# Side-chain replacements in a minibinder against a MarR family regulator

The target is a DNA-binding MarR family transcriptional regulator from Actinomycetes.

Target sequence: MGKQFEHDAAFEEFAASLFRLTRTLRSTQGLWVQLPGGLKRSDVTILKLVDELGECRPGTIADRLGVGPSVISRQLANLDDEQLISRRRDPEDGRAELIVMTELGGERLAAMRAAYVLGMQEHFTDWTDERARTAAALLNEISDHIAPSLGRDAGRHTNTKEDA

Starting binder sequence: PNLSGEGRREYKKAVVELFFEALKFFKRVDEELFRIEMFIESLEDEKARKKLMKIYKKVKKKVEKINQEILLILEEEYNR

Modelled complex:
Amino acid sequence: MGKQFEHDAAFEEFAASLFRLTRTLRSTQGLWVQLPGGLKRSDVTILKLVDELGECRPGTIADRLGVGPSVISRQLANLDDEQLISRRRDPEDGRAELIVMTELGGERLAAMRAAYVLGMQEHFTDWTDERARTAAALLNEISDHIAPSLGRDAGRHTNTKEDA
Amino acid sequence: PNLSGEGRREYKKAVVELFFEALKFFKRVDEELFRIEMFIESLEDEKARKKLMKIYKKVKKKVEKINQEILLILEEEYNR
């Protein structure tokens, strides 16, 4: 009786497509990412975080990643050895150090981002720029609608953010 | 399945709810695996680090296979 209602069928198709896309992306997540110059996932993660924060203390990085201070100290030492970060004294506390991304670190992160885009383009060689922009717009809309549900850890069932 | 049209709609809605709960679970697992990876990378003993990283990569691959199976099951149930 309701099977011919076009609204339900369209949203069922959308949900099925979302299921398929999610599964596909997880099965191929290593195909599109190349880590040039021996960078590890942890190196990239820390560099992205320093880029986001600007200057930051090692403890801030540890807290954001949920790891212990000794783990972060070792990771930062490795990045320092690669000259991708540097340290400088905190002007507000001369005994503390701030982590700063170097120009080389920024260039390596930008190069990795560019390589990711090029790798992605190889899978969409028949797409026009217009099609890519349309897909991006739709993906952004989908992400905006879904993100509140994925970010809820409090077990709430209602949509308390209706003014968004 | 042998469900009514209304029961089928309710069932598919439940499958979508499970899908989002599974994604939350996968995110938590991915985060813990990443913390383990970082801990192994922080070890000073190079031989221990390489050996544990090899073991970790095997474990991570098994976890991802299970995640893929869960997603496939949910997709198939939604499309039945």
């Amino acid at each position: 009786m309701g099977k011919q209602f076009e609204h339900d069928a369209a949203f069922e198709e959308f949900a099925a497509s979302l299921f398929r896309l999610t599964r596909t992306l997880r099965s191929t997540q290593g195909l599109w990412v190349q880590l040039p110059g021996g960078l590890k996932r942890s190196d990239v993660t820390i560099l992205k975080l320093v880029d986001e924060l600007g200057e930051c203390r090692p403890g801030t990085i540890a807290d954001r990643l949920g790891v212990g201070p000794s783990v972060i100290s070792r990771q930062l030492a490795n990045l320092d050895d690669e000259q991708l970060i540097s340290r400088r004294r905190d002007p507000e506390d001369g005994r503390a150090e701030l982590i700063v991304m170097t120009e080389l670190g920024g260039e390596r992160l930008a190069a990795m981002r560019a390589a990711y885009v090029l790798g992605m383009q190889e899978h969409f060689t028949d797409w026009t720029d217009e099609r890519a922009r349309t897909a991006a717009a739709l993906l952004n809309e989908i992400s905006d609608h879904i993100a509140p549900s994925l970010g809820r850890d409090a077990g709430r069932h209602t949509n308390t953010k209706e003014d968004a | 399945p042998n469900l009514s049209g209304e029961g089928r709609r309710e069932y598919k809605k439940a499958v979508v709810e499970l899908f989002f709960e599974a994604l939350k679970f996968f995110k938590r697992v991915d985060e813990e695996l990443f913390r383990i990876e970082m801990f192994i990378e922080s070890l000073e003993d190079e031989k221990a680090r390489k050996k544990l990283m090899k073991i970790y990569k095997k474990v991570k691959k098994k976890v991802e296979k299970i995640n893929q199976e869960i997603l496939l099951i949910l997709e198939e149930e939604y499309n039945r």

All structures and binding outcomes here are computed, and none has been measured.

## 1. F26L and E44R

In the F26L/E44R variant, the binder's predicted hold on the target is essentially unchanged. On the binder's first helix, leucine packs against target R26 as phenylalanine did. In the loop that follows, E44R turns a salt bridge with target R74 into a meeting of positive charges. That should be unfavorable, so the bridge may contribute little. The starting design remains the incumbent.

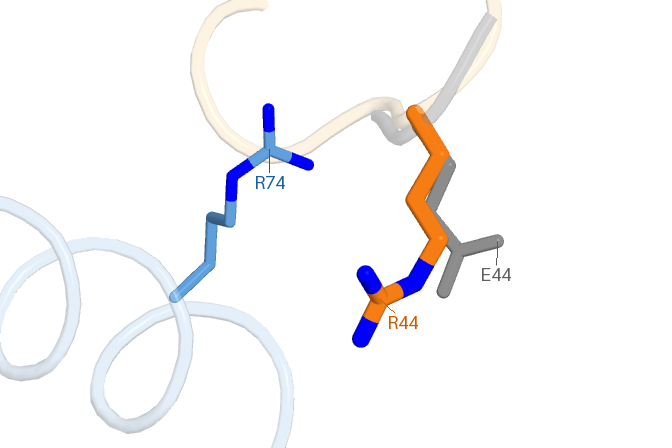
E44R beside target R74, with the old side chain in gray, the new one in orange and target residues in blue. In every panel, a dashed line is a polar contact in that particular model; the description keeps to bonds found in a majority of the models.

## 2. K12Q, F19H and R35Y

Here's what K12Q, F19H and R35Y do to this binder: they lower its predicted affinity. All lie on the first helix. Q12 gives up the salt bridge to target E12, and Y35 keeps a hydrogen bond to the backbone of target L65 but loses the one to G66. H19 still meets target F19 and T22, though a more polar ring may suit that surface less well. Any of these could explain the decline.

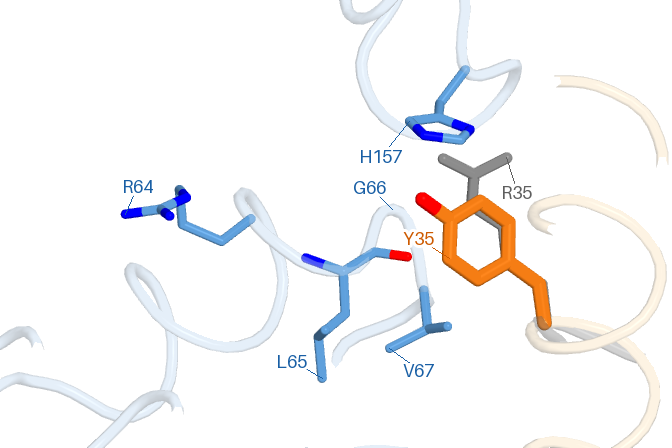
R35Y with target R64, L65, G66, V67 and H157.

## 3. F19Y and Y78F

If F19Y and Y78F are introduced, binding is expected to stay about the same. Binder Y19 preserves the packing against target F19 and T22. Near the end of the second helix, F78 still lies against target E12, A15, A16 and F19, but has no hydroxyl to bond with the E12 backbone. That bond appears dispensable.

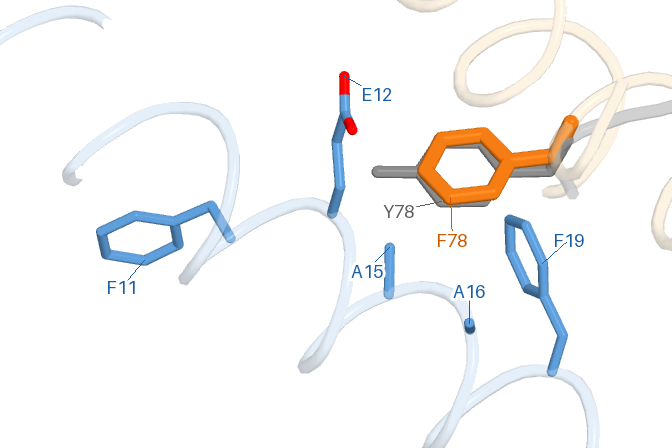
Y78F with target F11, E12, A15, A16 and F19.

## 4. K24V, S42N and Q68F

Predicted binding verdict for K24V, S42N and Q68F: worsened. The short V24 only grazes target L150, which lysine packed against. N42 keeps serine's neighbors, target V71 and R74, while F68 shifts from target R26 toward R23, and binder E64 loses its salt bridge to R26. The loss cannot be assigned to one replacement.

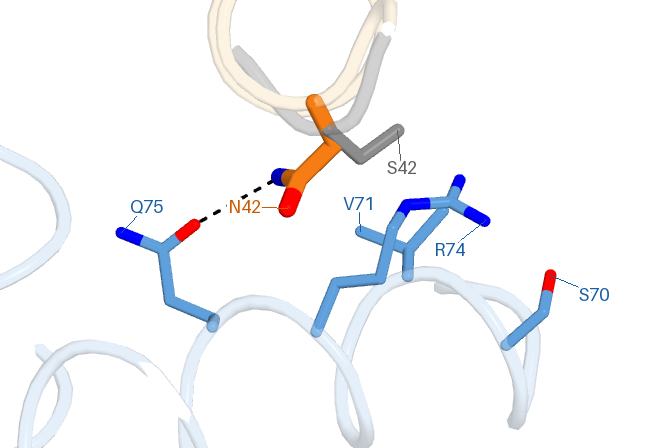
S42N with target S70, V71, R74 and Q75.

## 5. F19Y, F20G and E44S

Should the binder carry F19Y, F20G and E44S, its modelled affinity will hold roughly steady. Y19 stays against target F19 and bonds to its backbone. Glycine removes the ring that covered target I146 and L150, and S44 cannot form the salt bridge with target R74. Either these contacts matter little or the new hydrogen bond offsets them. The starting design is still the incumbent.

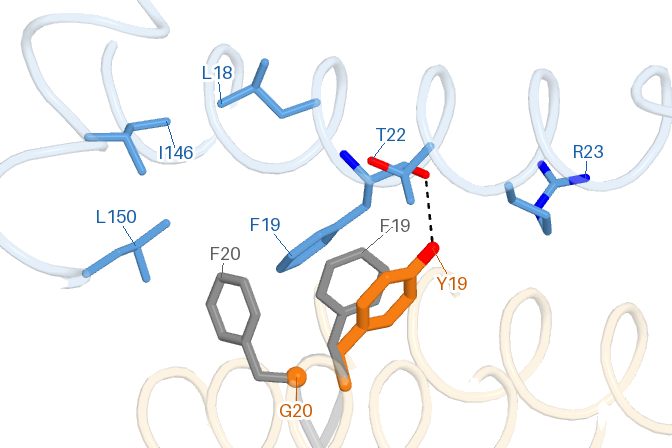
F19Y and F20G with target L18, F19, T22, R23, I146 and L150.

## 6. K24R and Y78M

In the K24R/Y78M variant, the predicted hold on the target is stronger. R24 makes no lasting contact in this model, whereas lysine packed against target L150. M78 covers the same target residues as tyrosine, E12, A15, A16 and F19, without the backbone hydrogen bond. Nearby, binder R8 takes over from K12 in pairing with target E12.

Flexible methionine may fit this alanine-lined helical surface better than a rigid ring, although the pairing leaves the credit uncertain. Both replacements are carried forward in the new incumbent.

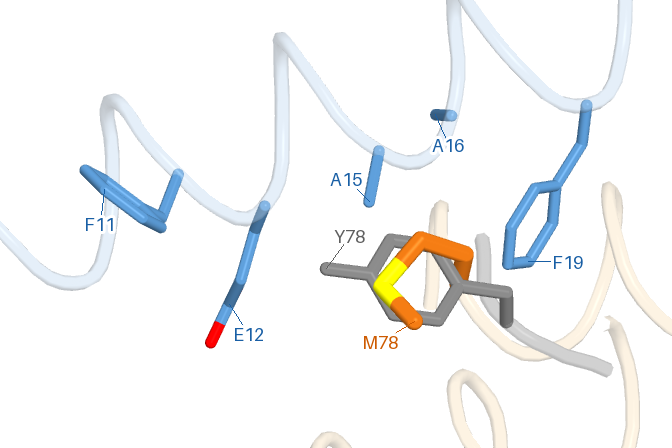
Y78M with target F11, E12, A15, A16 and F19.

## 7. F19L and S42N

Replacing F19 with leucine and S42 with asparagine lowers the computed affinity. Binder L19 fails to keep the ring's contacts with target F19 and T22. N42 gains a backbone hydrogen bond with target R74 but leaves V71. Lost aromatic packing is a plausible cause, though S42N has now appeared in another weakened variant.

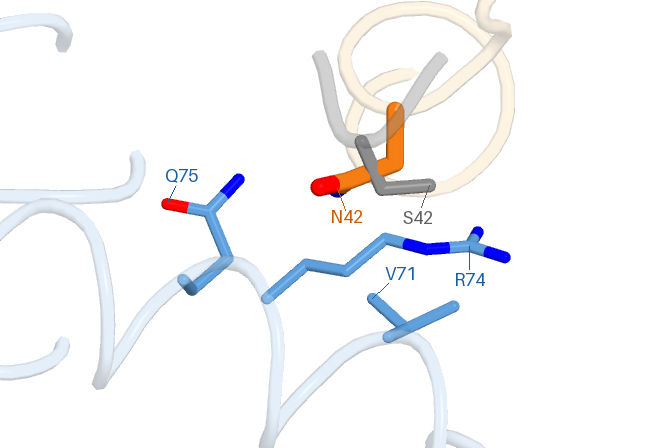
S42N with target V71, R74 and Q75.

## 8. F39E, N67F and Q68D

With F39E, N67F and Q68D introduced, binding is predicted to stay about level. E39 packs against target V71, which phenylalanine only brushed in the incumbent. On the second helix, F67 leans on target R26, and D68 trades contacts with target R23 and S27 for a salt bridge to R26. Binder F26 and D30 lose their contacts with that arginine, so it may simply be changing partners.

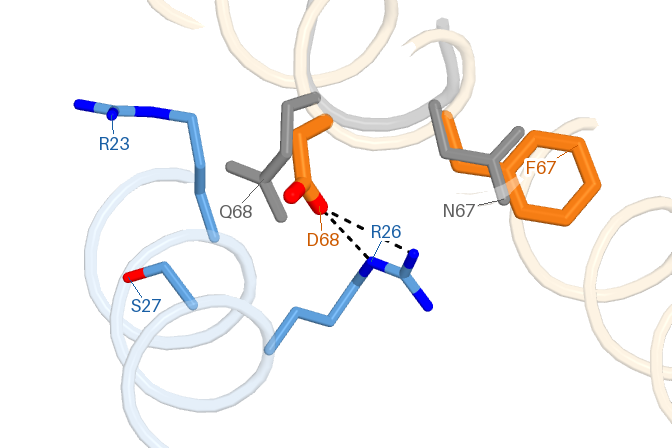
Q68D and N67F with target R23, R26 and S27.

## 9. L23Y and E41N

The predicted verdict on L23Y with E41N is steady binding. The larger Y23, midway along the first helix, reaches target T22 and L150. The shorter N41 loses glutamate's packing on target K40 and its hydrogen bonds to S42 and Q75. Gain and loss may cancel, or both may be minor.

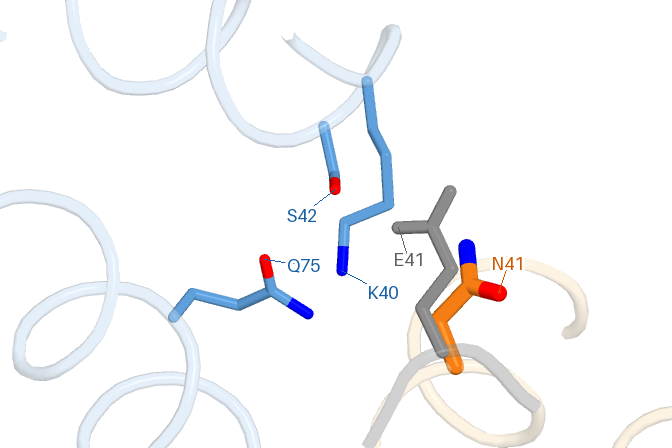
E41N with target K40, S42 and Q75.

## 10. E41D, K51L and M78F

Should the binder carry E41D, K51L and M78F, its affinity is expected to fall. D41 retains the hydrogen bond to target S42 but not the one to Q75, and position 51 makes no stable contact before or after. F78 touches the same residues as methionine, while neighboring binder L74 leaves target F19. Since E41N gave up more without a net penalty, the ring at 78 is the likelier suspect.

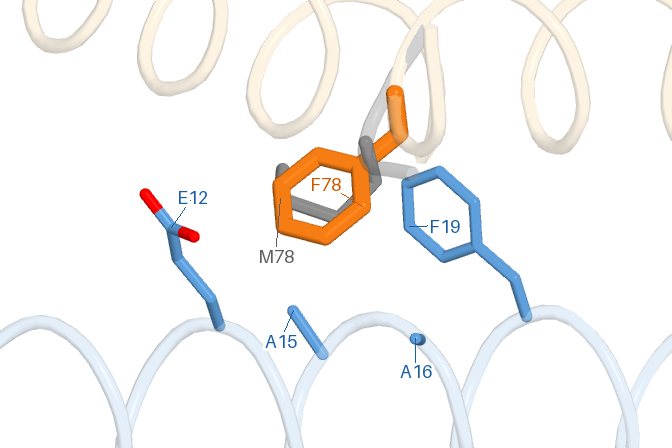
M78F with target E12, A15, A16 and F19.

## 11. K12N, M38R and L72M

In the K12N/M38R/L72M variant, the modelled hold on the target is far weaker. N12 gains a hydrogen bond to target E12, and M72 loses most of leucine's contact with target R23. Binder M38 had nestled among target L65, V67, V71 and Q75. Arginine leaves V71 and bonds to the L65 backbone, which binder R35 no longer does. Placing a charge in this largely hydrophobic patch is probably the main cost.

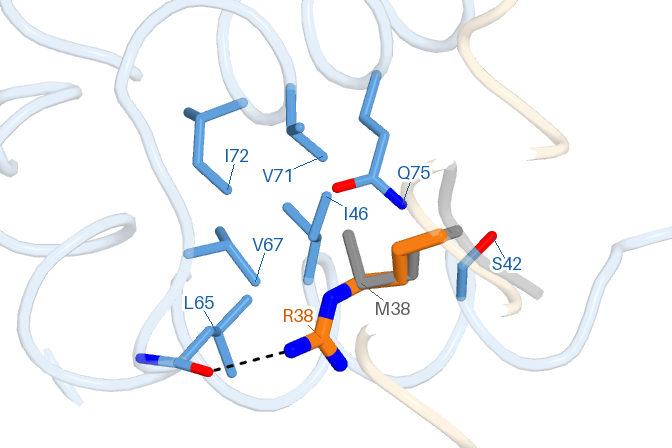
M38R with target S42, I46, L65, V67, V71, I72 and Q75.

## 12. R9N and E64A

Here's what R9N and E64A do: they leave predicted affinity about where it was. They remove the binder's salt bridges to target D8 and R26, respectively, with nothing gained elsewhere. Neither bridge seems essential, perhaps because water competes well for such charged groups.

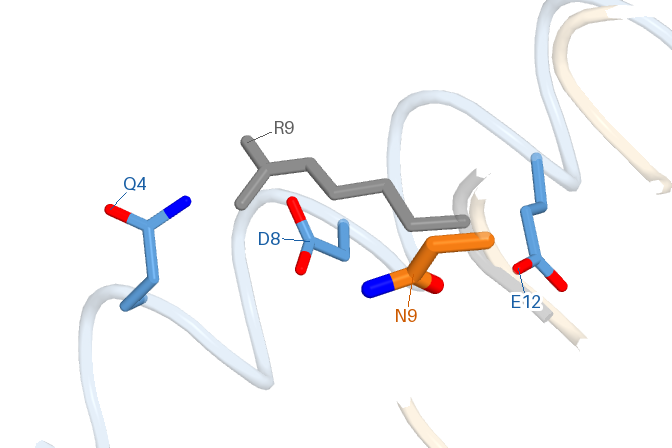
R9N with target Q4, D8 and E12.

## 13. E41Y and L71E

If E41Y and L71E are introduced, binding is predicted to weaken. Y41 keeps the packing on target K40 but neither hydrogen bond. On the second helix, L71 lay against target T22 and R23. Glutamate leaves T22 and pairs with R26, while binder F26, D30 and E64 lose contacts with that arginine. The new bridge may merely displace others at the expense of nonpolar packing, though the bulky Y41 could also contribute.

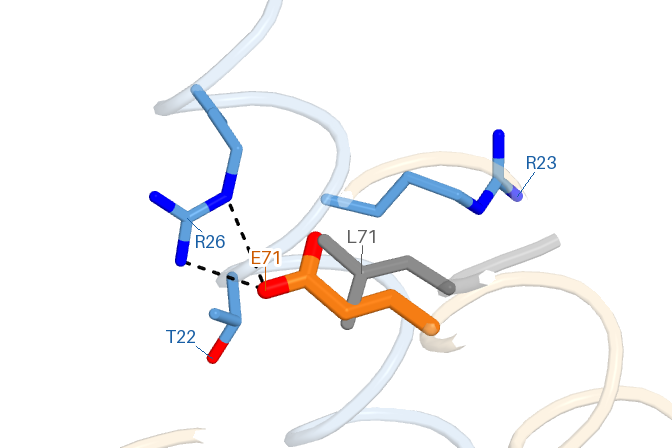
L71E with target T22, R23 and R26.

## 14. K12M, F34V and M78F

Computed binding verdict for K12M, F34V and M78F: greatly worsened. M12 loses touch with target E12, and F78 again keeps methionine's neighbors. Binder F34 spanned target R41, S42 and T45, but valine reaches only R41. One helical turn away, binder M38 loses target V67 and V71. Shrinking F34 may loosen this whole patch, adding to any cost of M78F.

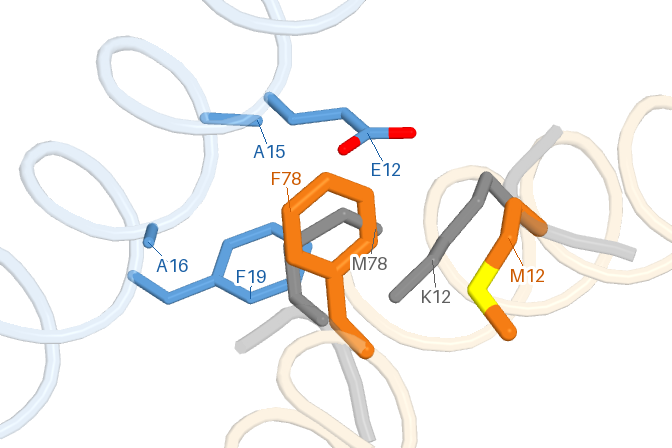
M78F and K12M with target E12, A15, A16 and F19.

## 15. K27E, F34Q and S42K

With K27E, F34Q and S42K, the binder's expected affinity falls steeply. Position 27 had only a faint contact with target L150 to lose. Q34 abandons nearly all of the ring's packing, and K42 withdraws from target V71 and R74, possibly repelled by the arginine. Binder R35 and E41 also lose hydrogen bonds. M78 is intact here, which strengthens the case that the region around F34 matters in its own right.

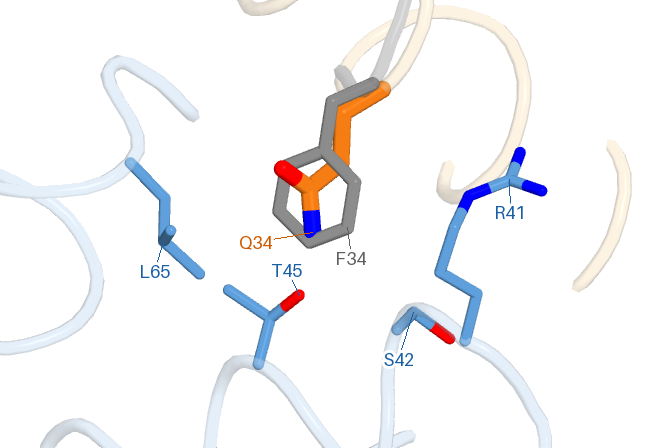
F34Q with target R41, S42, T45 and L65.

## 16. E31D, I55K and N67Q

In the E31D/I55K/N67Q variant, the binder is predicted to hold the target more tightly. Positions 31 and 55 have no persistent target contact in either form. Q67, one carbon longer than asparagine, forms a hydrogen bond with target R26, while binder E64 releases that arginine. The extra reach is the most visible explanation, but indirect effects of D31 or K55 on the binder's helices remain possible. All three are carried forward in the new incumbent.

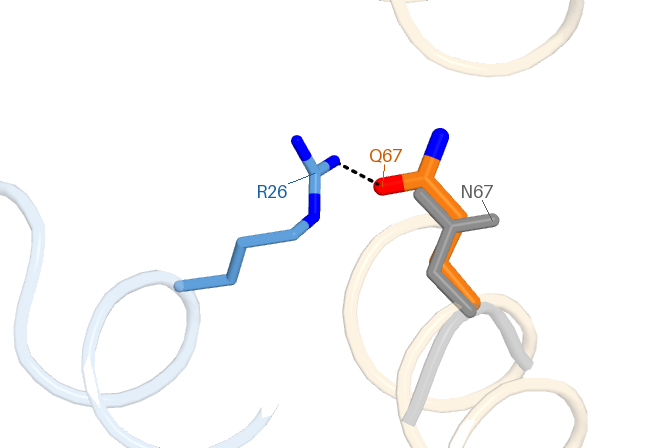
N67Q with target R26.

## 17. F19Y and L71A

Together, F19Y and L71A lower the modelled affinity. Binder Y19 retains its packing and adds a hydrogen bond to target T22. A71 still touches target R23, but with much less nonpolar surface than leucine. Because F19Y was tolerated in earlier variants, suspicion falls on L71A, in keeping with the decline that accompanied L71E.

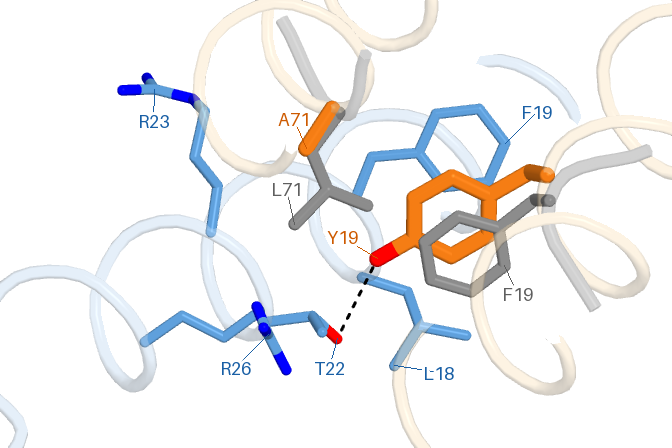
F19Y and L71A with target L18, F19, T22, R23 and R26.

## 18. L23F and M78F

If L23F and M78F are introduced, binding is predicted to weaken sharply. Both rings keep their predecessors' partners: target T22 and L150 for F23, and target E12, A15, A16 and F19 for F78. Binder L74 again leaves target F19, and K12 takes over from R8 in pairing with target E12. These shifts do not explain so large a drop. Still, every variant with M78F has fared worse, whereas a ring at 23 was tolerated in the L23Y variant.

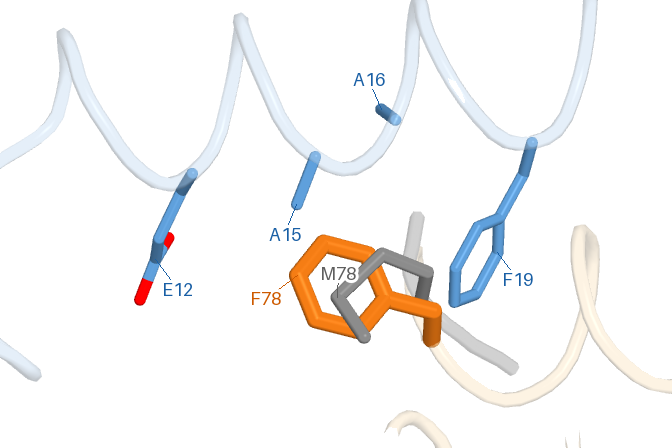
M78F with target E12, A15, A16 and F19.

## The best design and what the target favors

The best design is variant 16, which carries K24R, E31D, I55K, N67Q and Y78M. Its predicted binding is far better than the starting design's, and its interface is modelled with confidence. In this model, binder R24 does reach the target, bonding to the S149 backbone and packing on L150.

Final binder sequence: PNLSGEGRREYKKAVVELFFEALRFFKRVDDELFRIEMFIESLEDEKARKKLMKKYKKVKKKVEKIQQEILLILEEEMNR

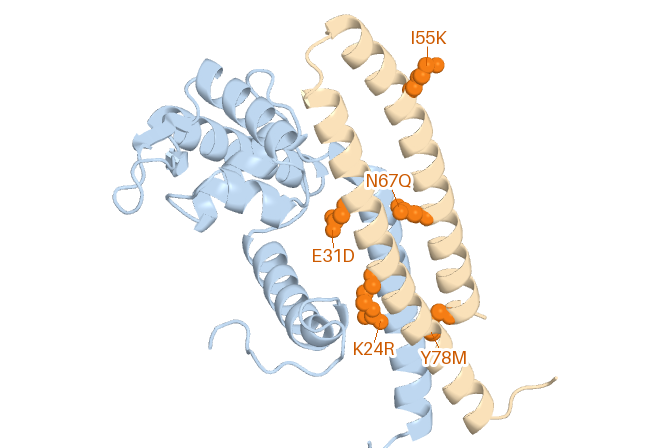
The whole final complex, with the target in pale blue, the binder in pale orange and side chains that differ from the start as orange spheres.

Every variant combines replacements, so preferences at single positions are inferences. The predictions favor nonpolar packing in two regions. In one, binder F34 spans target R41, S42 and T45, and M38 sits among target L65, V67 and V71, with a small serine nearby at binder position 42. In the other, around target F19, they favor phenylalanine or tyrosine at binder position 19 and flexible methionine at 78.

Between these regions, the predictions favor leucine at binder position 71, against target R23, and glutamine at 67, reaching target R26. The salt bridges made by binder R9, E44 and E64 appear negotiable. The changes to avoid are a small or polar residue at 34, a positive charge at 38, a larger side chain at 42, leucine or histidine at 19, alanine or glutamate at 71, and a return to a ring at 78.